# Side-chain requirements of a nanobody against a Nitrospirota PilT domain

This site on a PilT domain protein from Nitrospirota places hydrophobic side chains beside charged ones and exposed backbone. A binder has to cover the nonpolar surface while supplying partners for the polar groups it buries.

Target sequence: MLFVFVDTSALVAFFDKSDNHHLEAIAKMKVIKQQKIKLLMSDYIFDETVTMVLAKVGHKIAVEVGESILNQHIIKIVSLSDAIKRRAWEYFKRHNDKIYSFTDCTSFVLMEEKGISYYFSFDDDFKRAGFIDIYRRYL

Starting nanobody: QVQLVESGGGLVQAEGSLRLSCLVSGDIFEYGGVGWYRQAPGKQREFVARIFGPVRIKYADSVRGRFTISKDNSKKTLYLQMGSLQPEDTAVYYCRLQDFDSYWGQGTQVTVSS

Computed backbone of the complex, before any changes:
Amino acid sequence: MLFVFVDTSALVAFFDKSDNHHLEAIAKMKVIKQQKIKLLMSDYIFDETVTMVLAKVGHKIAVEVGESILNQHIIKIVSLSDAIKRRAWEYFKRHNDKIYSFTDCTSFVLMEEKGISYYFSFDDDFKRAGFIDIYRRYL
Amino acid sequence: QVQLVESGGGLVQAEGSLRLSCLVSGDIFEYGGVGWYRQAPGKQREFVARIFGPVRIKYADSVRGRFTISKDNSKKTLYLQMGSLQPEDTAVYYCRLQDFDSYWGQGTQVTVSS
């Protein structure tokens, strides 16, 4: 079974019908389910996603999104270890010429630690960090 | 059912060269992180080299400049070209495929004589 990292941009696009990438996110999710791909995310991504939906759309929808993510059997949520957070901080410091958020850096370090090369995201930062868009493989 | 089978180990003199191969069965070879680890007698298994994605290659400091990792997706084979071998490189070398879970080969012995 193939693990693919999913970030906030993809999750927001999937759940927010007004998002510019909504239709594309729906199409990609359909392929992911058909190919029996597992999605990986961190607790930092969960936090960022729910918080962003709260601010962008509202509390009722943020709760529905959080519950949907927590109940999805194809989504694995991993708690970031102290070791990963320390390595992400070093990564953040080294890349002062790029606009990576600290959450992005934790995602990159987690992916590297777990041997995960593919992502589901609409953010260019994963491509810049050297990861591969899963859409190019299956769509 | 991912299976990894290493080959190419053996006895070699110091300063010699050796090429290890790892044949990987399974569709995730192309997508997973692939690498080499080694374990000397009485020591913990240690990282040697890894290919991660299309552009990321990492080496342990102790082998940088002497070892070259590569892969051939069409043959589902991972390689480790080892040059300038020293007695300290003597170990069982393991192939690893990682896609959240880790899959290991049985190992191949490399022995470097002085």
């Amino acid at each position: 079974m193939l693990f693919v990292f999913v970030d906030t941009s993809a999750l927001v696009a999937f759940f927010d019908k007004s998002d510019n990438h909504h239709l594309e996110a729906i199409a990609k999710m359909k392929v992911i389910k058909q190919q029996k791909i597992k999605l990986l995310m961190s607790d930092y991504i969960f936090d960022e996603t729910v918080t962003m939906v709260l601010a962008k759309v509202g509390h009722k929808i943020a709760v529905e999104v959080g519950e949907s993510i927590l109940n999805q059997h194809i989504i694995k949520i991993v708690s970031l270890s102290d070791a990963i957070k320390r390595r992400a901080w070093e990564y953040f410091k080294r890349h002062n010429d790029k606009i990576y958020s600290f959450t992005d850096c934790t995602s990159f370090v987690l992916m590297e630690e777990k041997g995960i090369s593919y992502y589901f995201s609409f953010d260019d930062d994963f491509k810049r960090a050297g990861f591969i868009d899963i859409y190019r493989r299956y769509l | 059912q991912v299976q990894l089978v290493e080959s190419g180990g053996g006895l070699v003199q110091a300063e010699g060269s050796l090429r290890l191969s790892c044949l990987v069965s399974g569709d995730i070879f192309e997508y997973g992180g692939v690498g080499w680890y080694r374990q000397a007698p009485g020591k913990q298994r240690e990282f040697v080299a890894r290919i991660f994605g299309p552009v990321r290659i990492k080496y342990a400091d102790s082998v940088r400049g002497r070892f070259t990792i590569s892969k051939d997706n069409s043959k589902k084979t991972l390689y480790l070209q080892m040059g300038s071998l020293q007695p300290e490189d003597t170990a069982v070398y393991y192939c690893r495929l990682q896609d959240f879970d880790s899959y290991w080969g049985q190992g191949t012995q490399v022995t470097v004589s002085s």

Residues are numbered sequentially along each chain, without an antibody numbering scheme. All structures and binding outcomes are computed predictions, with no measured affinities behind them. Each round makes one replacement in the working design, the best so far.

## The CDR3 and CDR2 contacts around target Lys114 and Gly115

Round 1 introduces F100W in CDR3. Binder Phe100 rests against target Phe3, Leu40, Lys76, Val78 and Lys114, and shares a backbone hydrogen bond with Lys114. Set against the starting design, the variant is predicted to bind less well. No reliable pose emerges; the indole may be too large for this hollow.

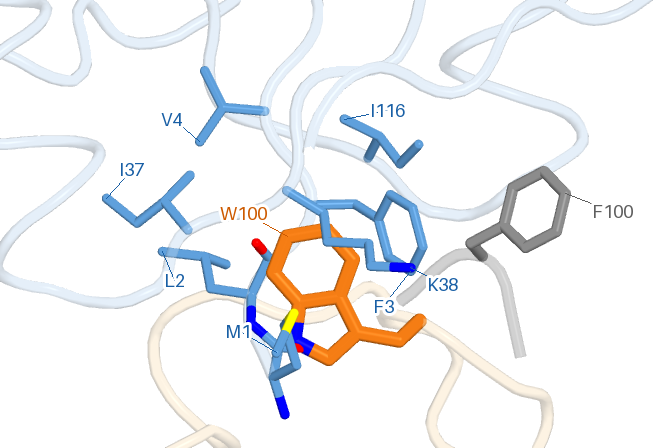
F100W overlaid on the earlier pose, with the old side chain gray, the new one orange and target residues, including Phe3 and Ile116, blue. Only one of the repeated predictions is pictured each time, with dashes for its possible hydrogen bonds; the text goes by what most predictions agree on, which may be fewer bonds.

Round 2 tests Q98R. Binder Gln98 hydrogen-bonds to the backbone of target Glu113 and lies against Lys114 and Gly115. Carrying arginine, the binder is expected to attach less firmly. Its placement is uncertain, but a longer, cationic side chain plausibly fits poorly beside the target lysine.

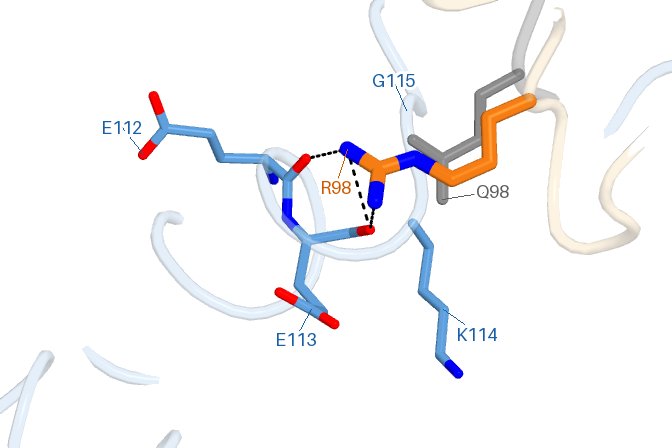
Q98R beside target Glu112, Glu113, Lys114 and Gly115.

Round 3 makes F52W in CDR2, where binder Phe52 covers target Met111, Glu112, Gly115, Ile116, Ser117 and Phe131. Once tryptophan is introduced, the modelled interaction weakens. The complex has no dependable geometry, perhaps because the larger ring crowds the target loop.

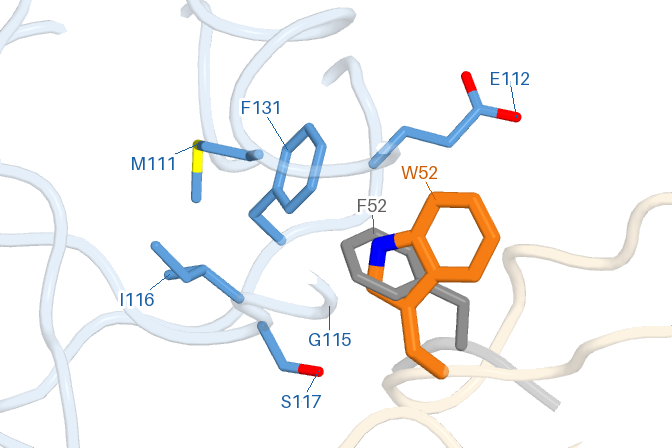
F52W with target Met111, Glu112, Gly115 to Ser117 and Phe131.

## The target's N-terminus and the neighbouring loop

Round 4 introduces I28L in CDR1, where binder Ile28 has no persistent contact with the target. The predicted verdict is improvement, and Leu28 enters the working design. It only grazes target Met1 and Leu2. Moving the branch point outward may ease packing, although such light contact does not fully explain the gain.

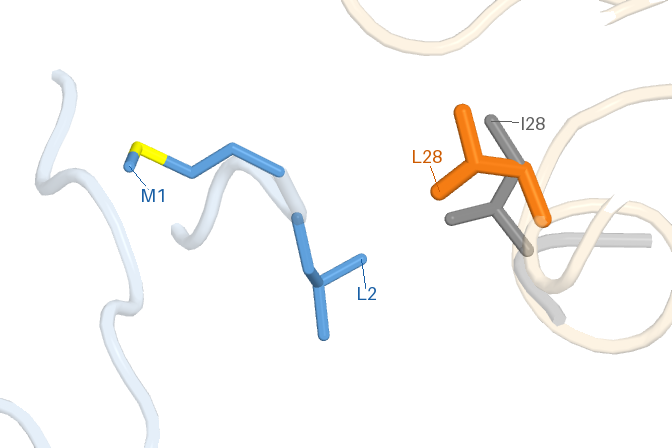
I28L with target Met1 and Leu2.

Round 5 tests Q98E, changing the amide that bonds to the backbone of target Glu113. For predicted binding, the replacement is strongly detrimental. No trustworthy pose results. Glutamate keeps the shape of glutamine but cannot donate a hydrogen bond, and its charge probably suits target Glu112 and Glu113 poorly.

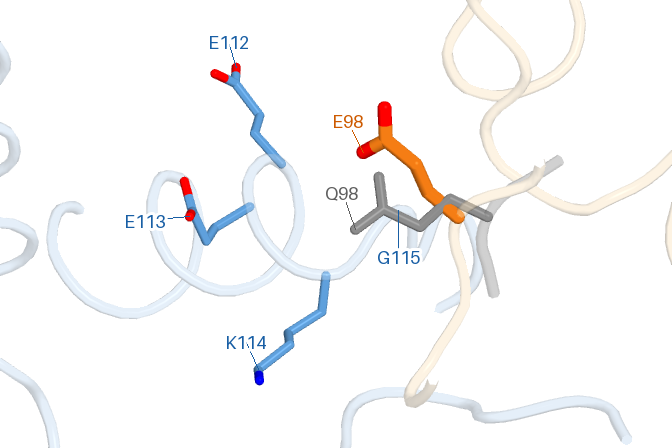
Q98E alongside target residues Glu112 to Gly115.

Round 6 makes F100Q, exchanging the ring that sits among target Phe3, Leu40, Val78 and two lysines. Compared with the working design, the variant's computed binding is far inferior. Its position is unresolved, and a flexible amide is presumably a poor substitute for a phenyl ring in these largely nonpolar surroundings.

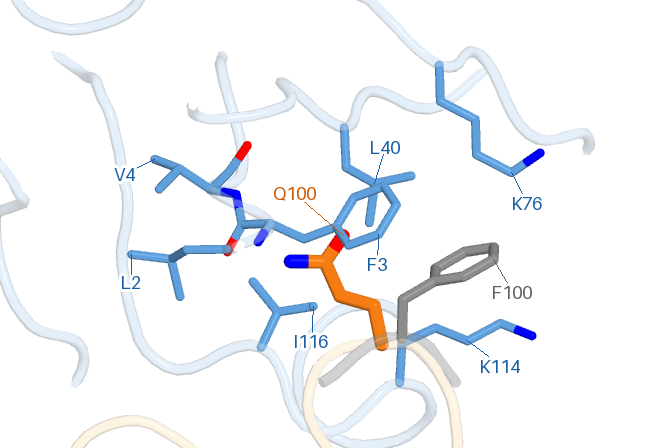
F100Q overlaid on the earlier pose, with target Phe3, Leu40, Lys76 and Lys114.

Round 7 tests F52Y, adding a hydroxyl to the ring that lies on target Glu112, Gly115 to Ser117 and Phe131. With tyrosine, the binder is predicted to hold much less firmly. No arrangement is convincing; the hydroxyl may lack either room or a partner.

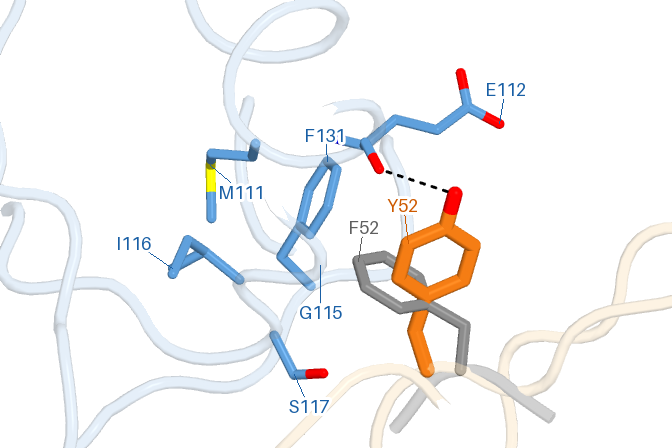
F52Y with target Glu112, Gly115 to Ser117 and Phe131.

Round 8 introduces D99N in CDR3. Binder Asp99 contacts target Leu2 and Phe3 and hydrogen-bonds to the Phe3 backbone. The modelled interaction strengthens greatly, and Asn99 is carried forward. Asparagine keeps both interactions with Phe3, while the Leu2 contact and a salt bridge from binder Lys58 to target Glu112 disappear. The likely advantage is a backbone bond made without the cost of stripping water from a carboxylate.

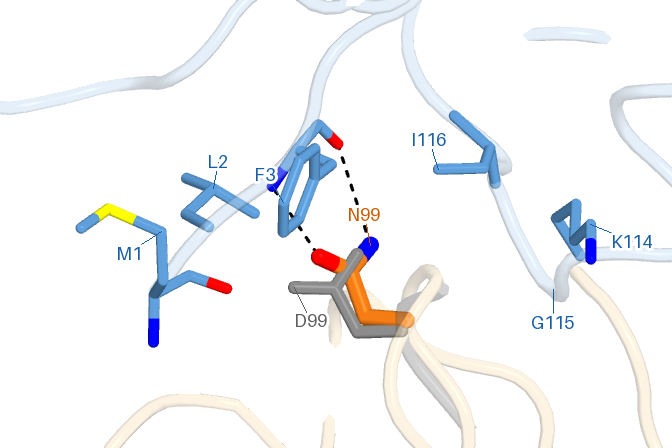
D99N with target Met1 to Phe3 and Lys114 to Ile116.

Round 9 makes G33R in CDR1, where binder Gly33 just brushes target Gly115. The computed verdict is impairment. Arg33 lies against Gly115 and bonds to the backbone of target Glu112, but binder Arg56 loses its bond to the backbone of target Ala129. Another arginine may crowd a region that binder Arg50 and Arg56 already occupy.

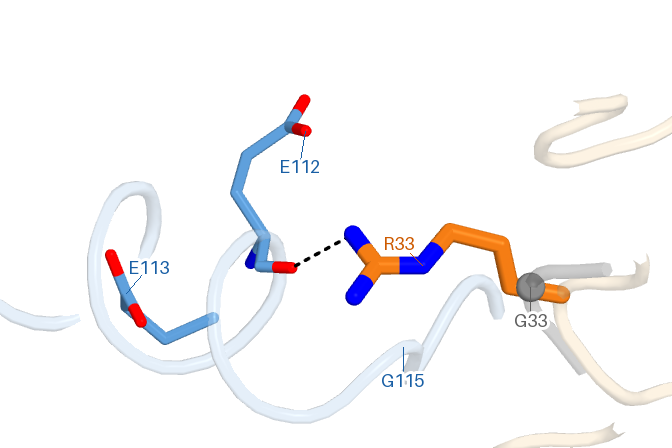
G33R with target Glu112, Glu113 and Gly115.

Round 10 tests N99L, replacing the residue that touches target Phe3 and bonds to its backbone. The change is predicted to be highly detrimental. The variant has no well-defined pose. Leucine is similar in size and also uncharged, which suggests that this position needs a hydrogen-bonding side chain as well as neutrality.

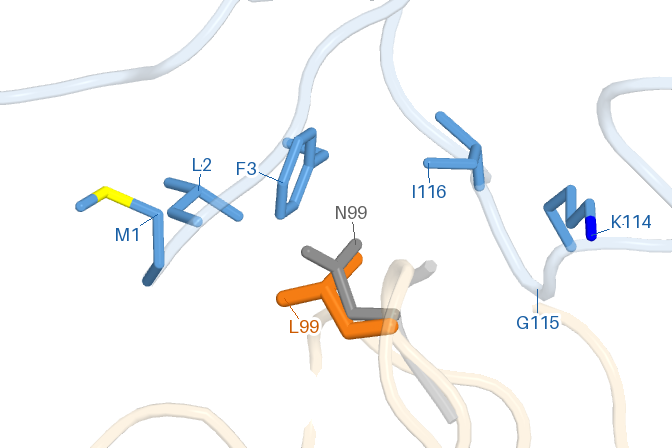
N99L overlaid on the earlier pose, with target Leu2, Phe3 and Lys114 to Ile116.

## The CDR2 surface and the CDR1 edge

Round 11 introduces F52L, exchanging the ring over target Glu112, Gly115 to Ser117 and Phe131. Against the working design, predicted binding is superior, so Leu52 is retained. It touches target Glu112, Gly115 and Ser117. With this smaller footprint, a compact hydrophobic group may let the loops settle together more comfortably.

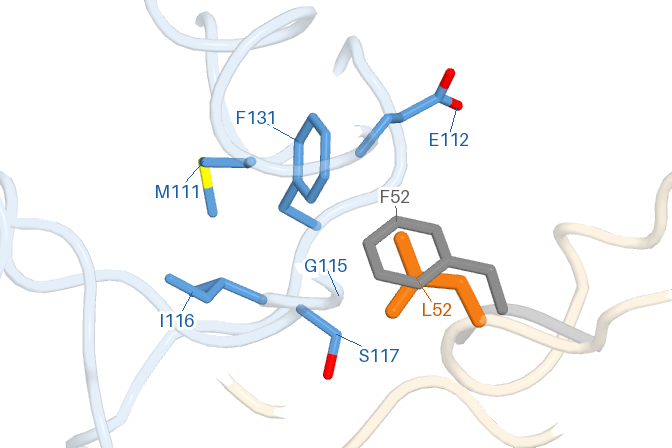
F52L among target Glu112, Gly115 to Ser117 and Phe131.

Round 12 makes P54A, where binder Pro54 leans on target Ile132. Carrying alanine, the binder is expected to attach more firmly, and the replacement is kept. Ala54 preserves that contact and adds a backbone hydrogen bond with target Gly130, probably through the amide hydrogen that proline lacks. Binder Leu52 now reaches target Phe131, binder Gly32 bonds to target Ser117, and the bond from binder Tyr31 to Ser117 becomes backbone-to-backbone.

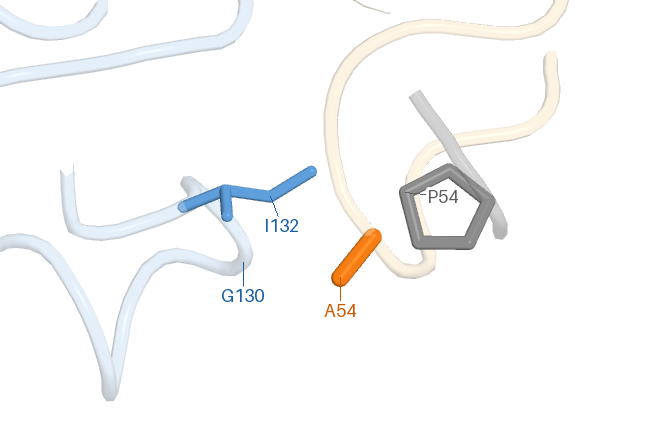
P54A with target Gly130 and Ile132.

Round 13 tests L52S. Binder Leu52 now spans target Glu112, Gly115 to Ser117 and Phe131. Once serine is introduced, the computed interaction weakens sharply. Ser52 hydrogen-bonds to Glu112 but gives up the packing, and binder Tyr31 loses its bonds to target Ser117 and Arg137. A medium-sized nonpolar group here apparently supports CDR1 as well.

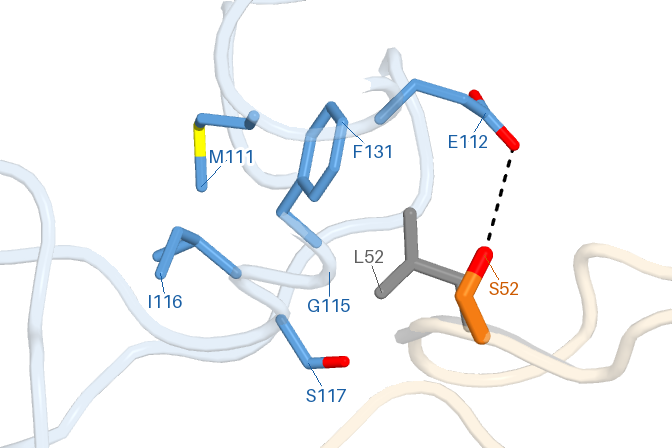
L52S with target Glu112, Gly115 to Ser117 and Phe131.

Round 14 makes R50F. Binder Arg50 forms a salt bridge with target Glu112 and also bonds to its backbone. The predicted verdict is impairment. Phe50 only skims target Glu112 and Gly115, and the loss of both polar interactions is the probable cause.

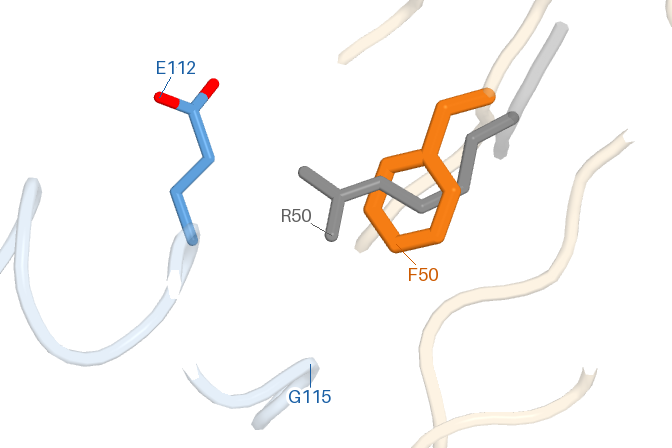
R50F with target Glu112 and Gly115.

Round 15 tests L28H, where binder Leu28 now rests on target Leu2. For predicted binding, the replacement is essentially neutral, and leucine stays. His28 keeps the Leu2 contact and bonds to the backbone of target Met1. Binder Tyr31 gains contact with target Val4 but loses its bond to Arg137, so gains and losses may cancel.

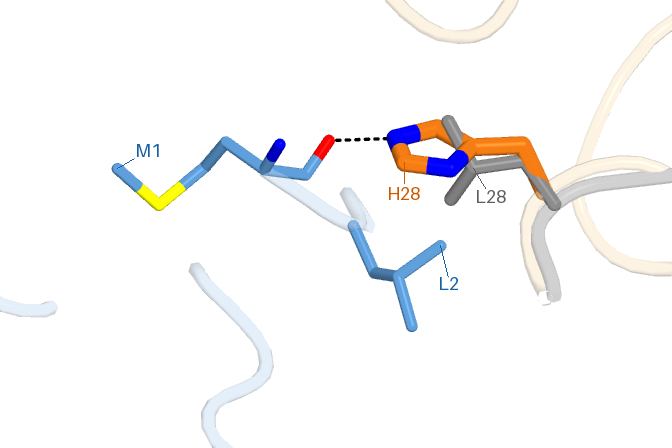
L28H with target Met1 and Leu2.

## The assembled interface

The best design overall combines I28L, F52L, P54A and D99N. It is predicted to bind far better than the starting nanobody, with a confidently modelled interface.

Final sequence: QVQLVESGGGLVQAEGSLRLSCLVSGDLFEYGGVGWYRQAPGKQREFVARILGAVRIKYADSVRGRFTISKDNSKKTLYLQMGSLQPEDTAVYYCRLQNFDSYWGQGTQVTVSS

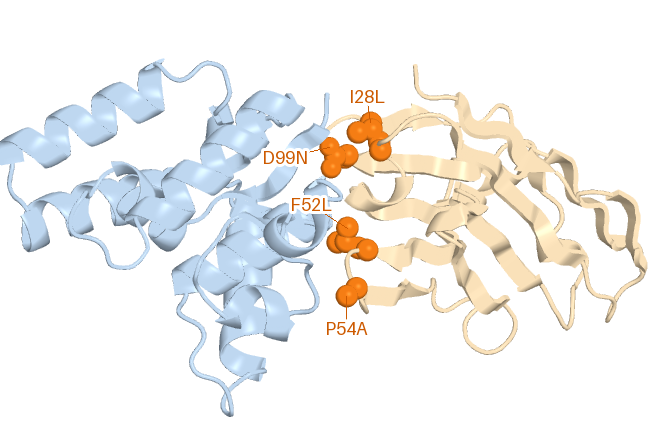
The final complex, with the target pale blue, the binder pale orange and the side chains that differ from the start as orange spheres.

In CDR3, the predictions favor Phe100 against target Phe3, Leu40, Lys76 and Lys114, flanked on the binder by the neutral amides Gln98 and Asn99, which bond to the backbone of target Glu113 and Phe3 respectively. In CDR2, they favor a medium-sized hydrophobic Leu52 over target Gly115 to Ser117, Ala54 with its backbone available to target Gly130, and Arg50 paired with target Glu112.

Binder Arg56 also pairs with target Glu112, while binder Glu30 and Tyr31 engage target Tyr118 and Arg137, although these three binder positions are never varied. In CDR1, glycine is preferred to arginine at position 33, and the peripheral position 28 accepts leucine or histidine.

The predictions argue against charge at binder positions 98 and 99, leucine at 99, larger rings at 52 and 100, and phenylalanine at 50. They also disfavor trading the hydrophobic side chain at 52 or 100 for a polar one, even when, as with Ser52, it brings a new hydrogen bond.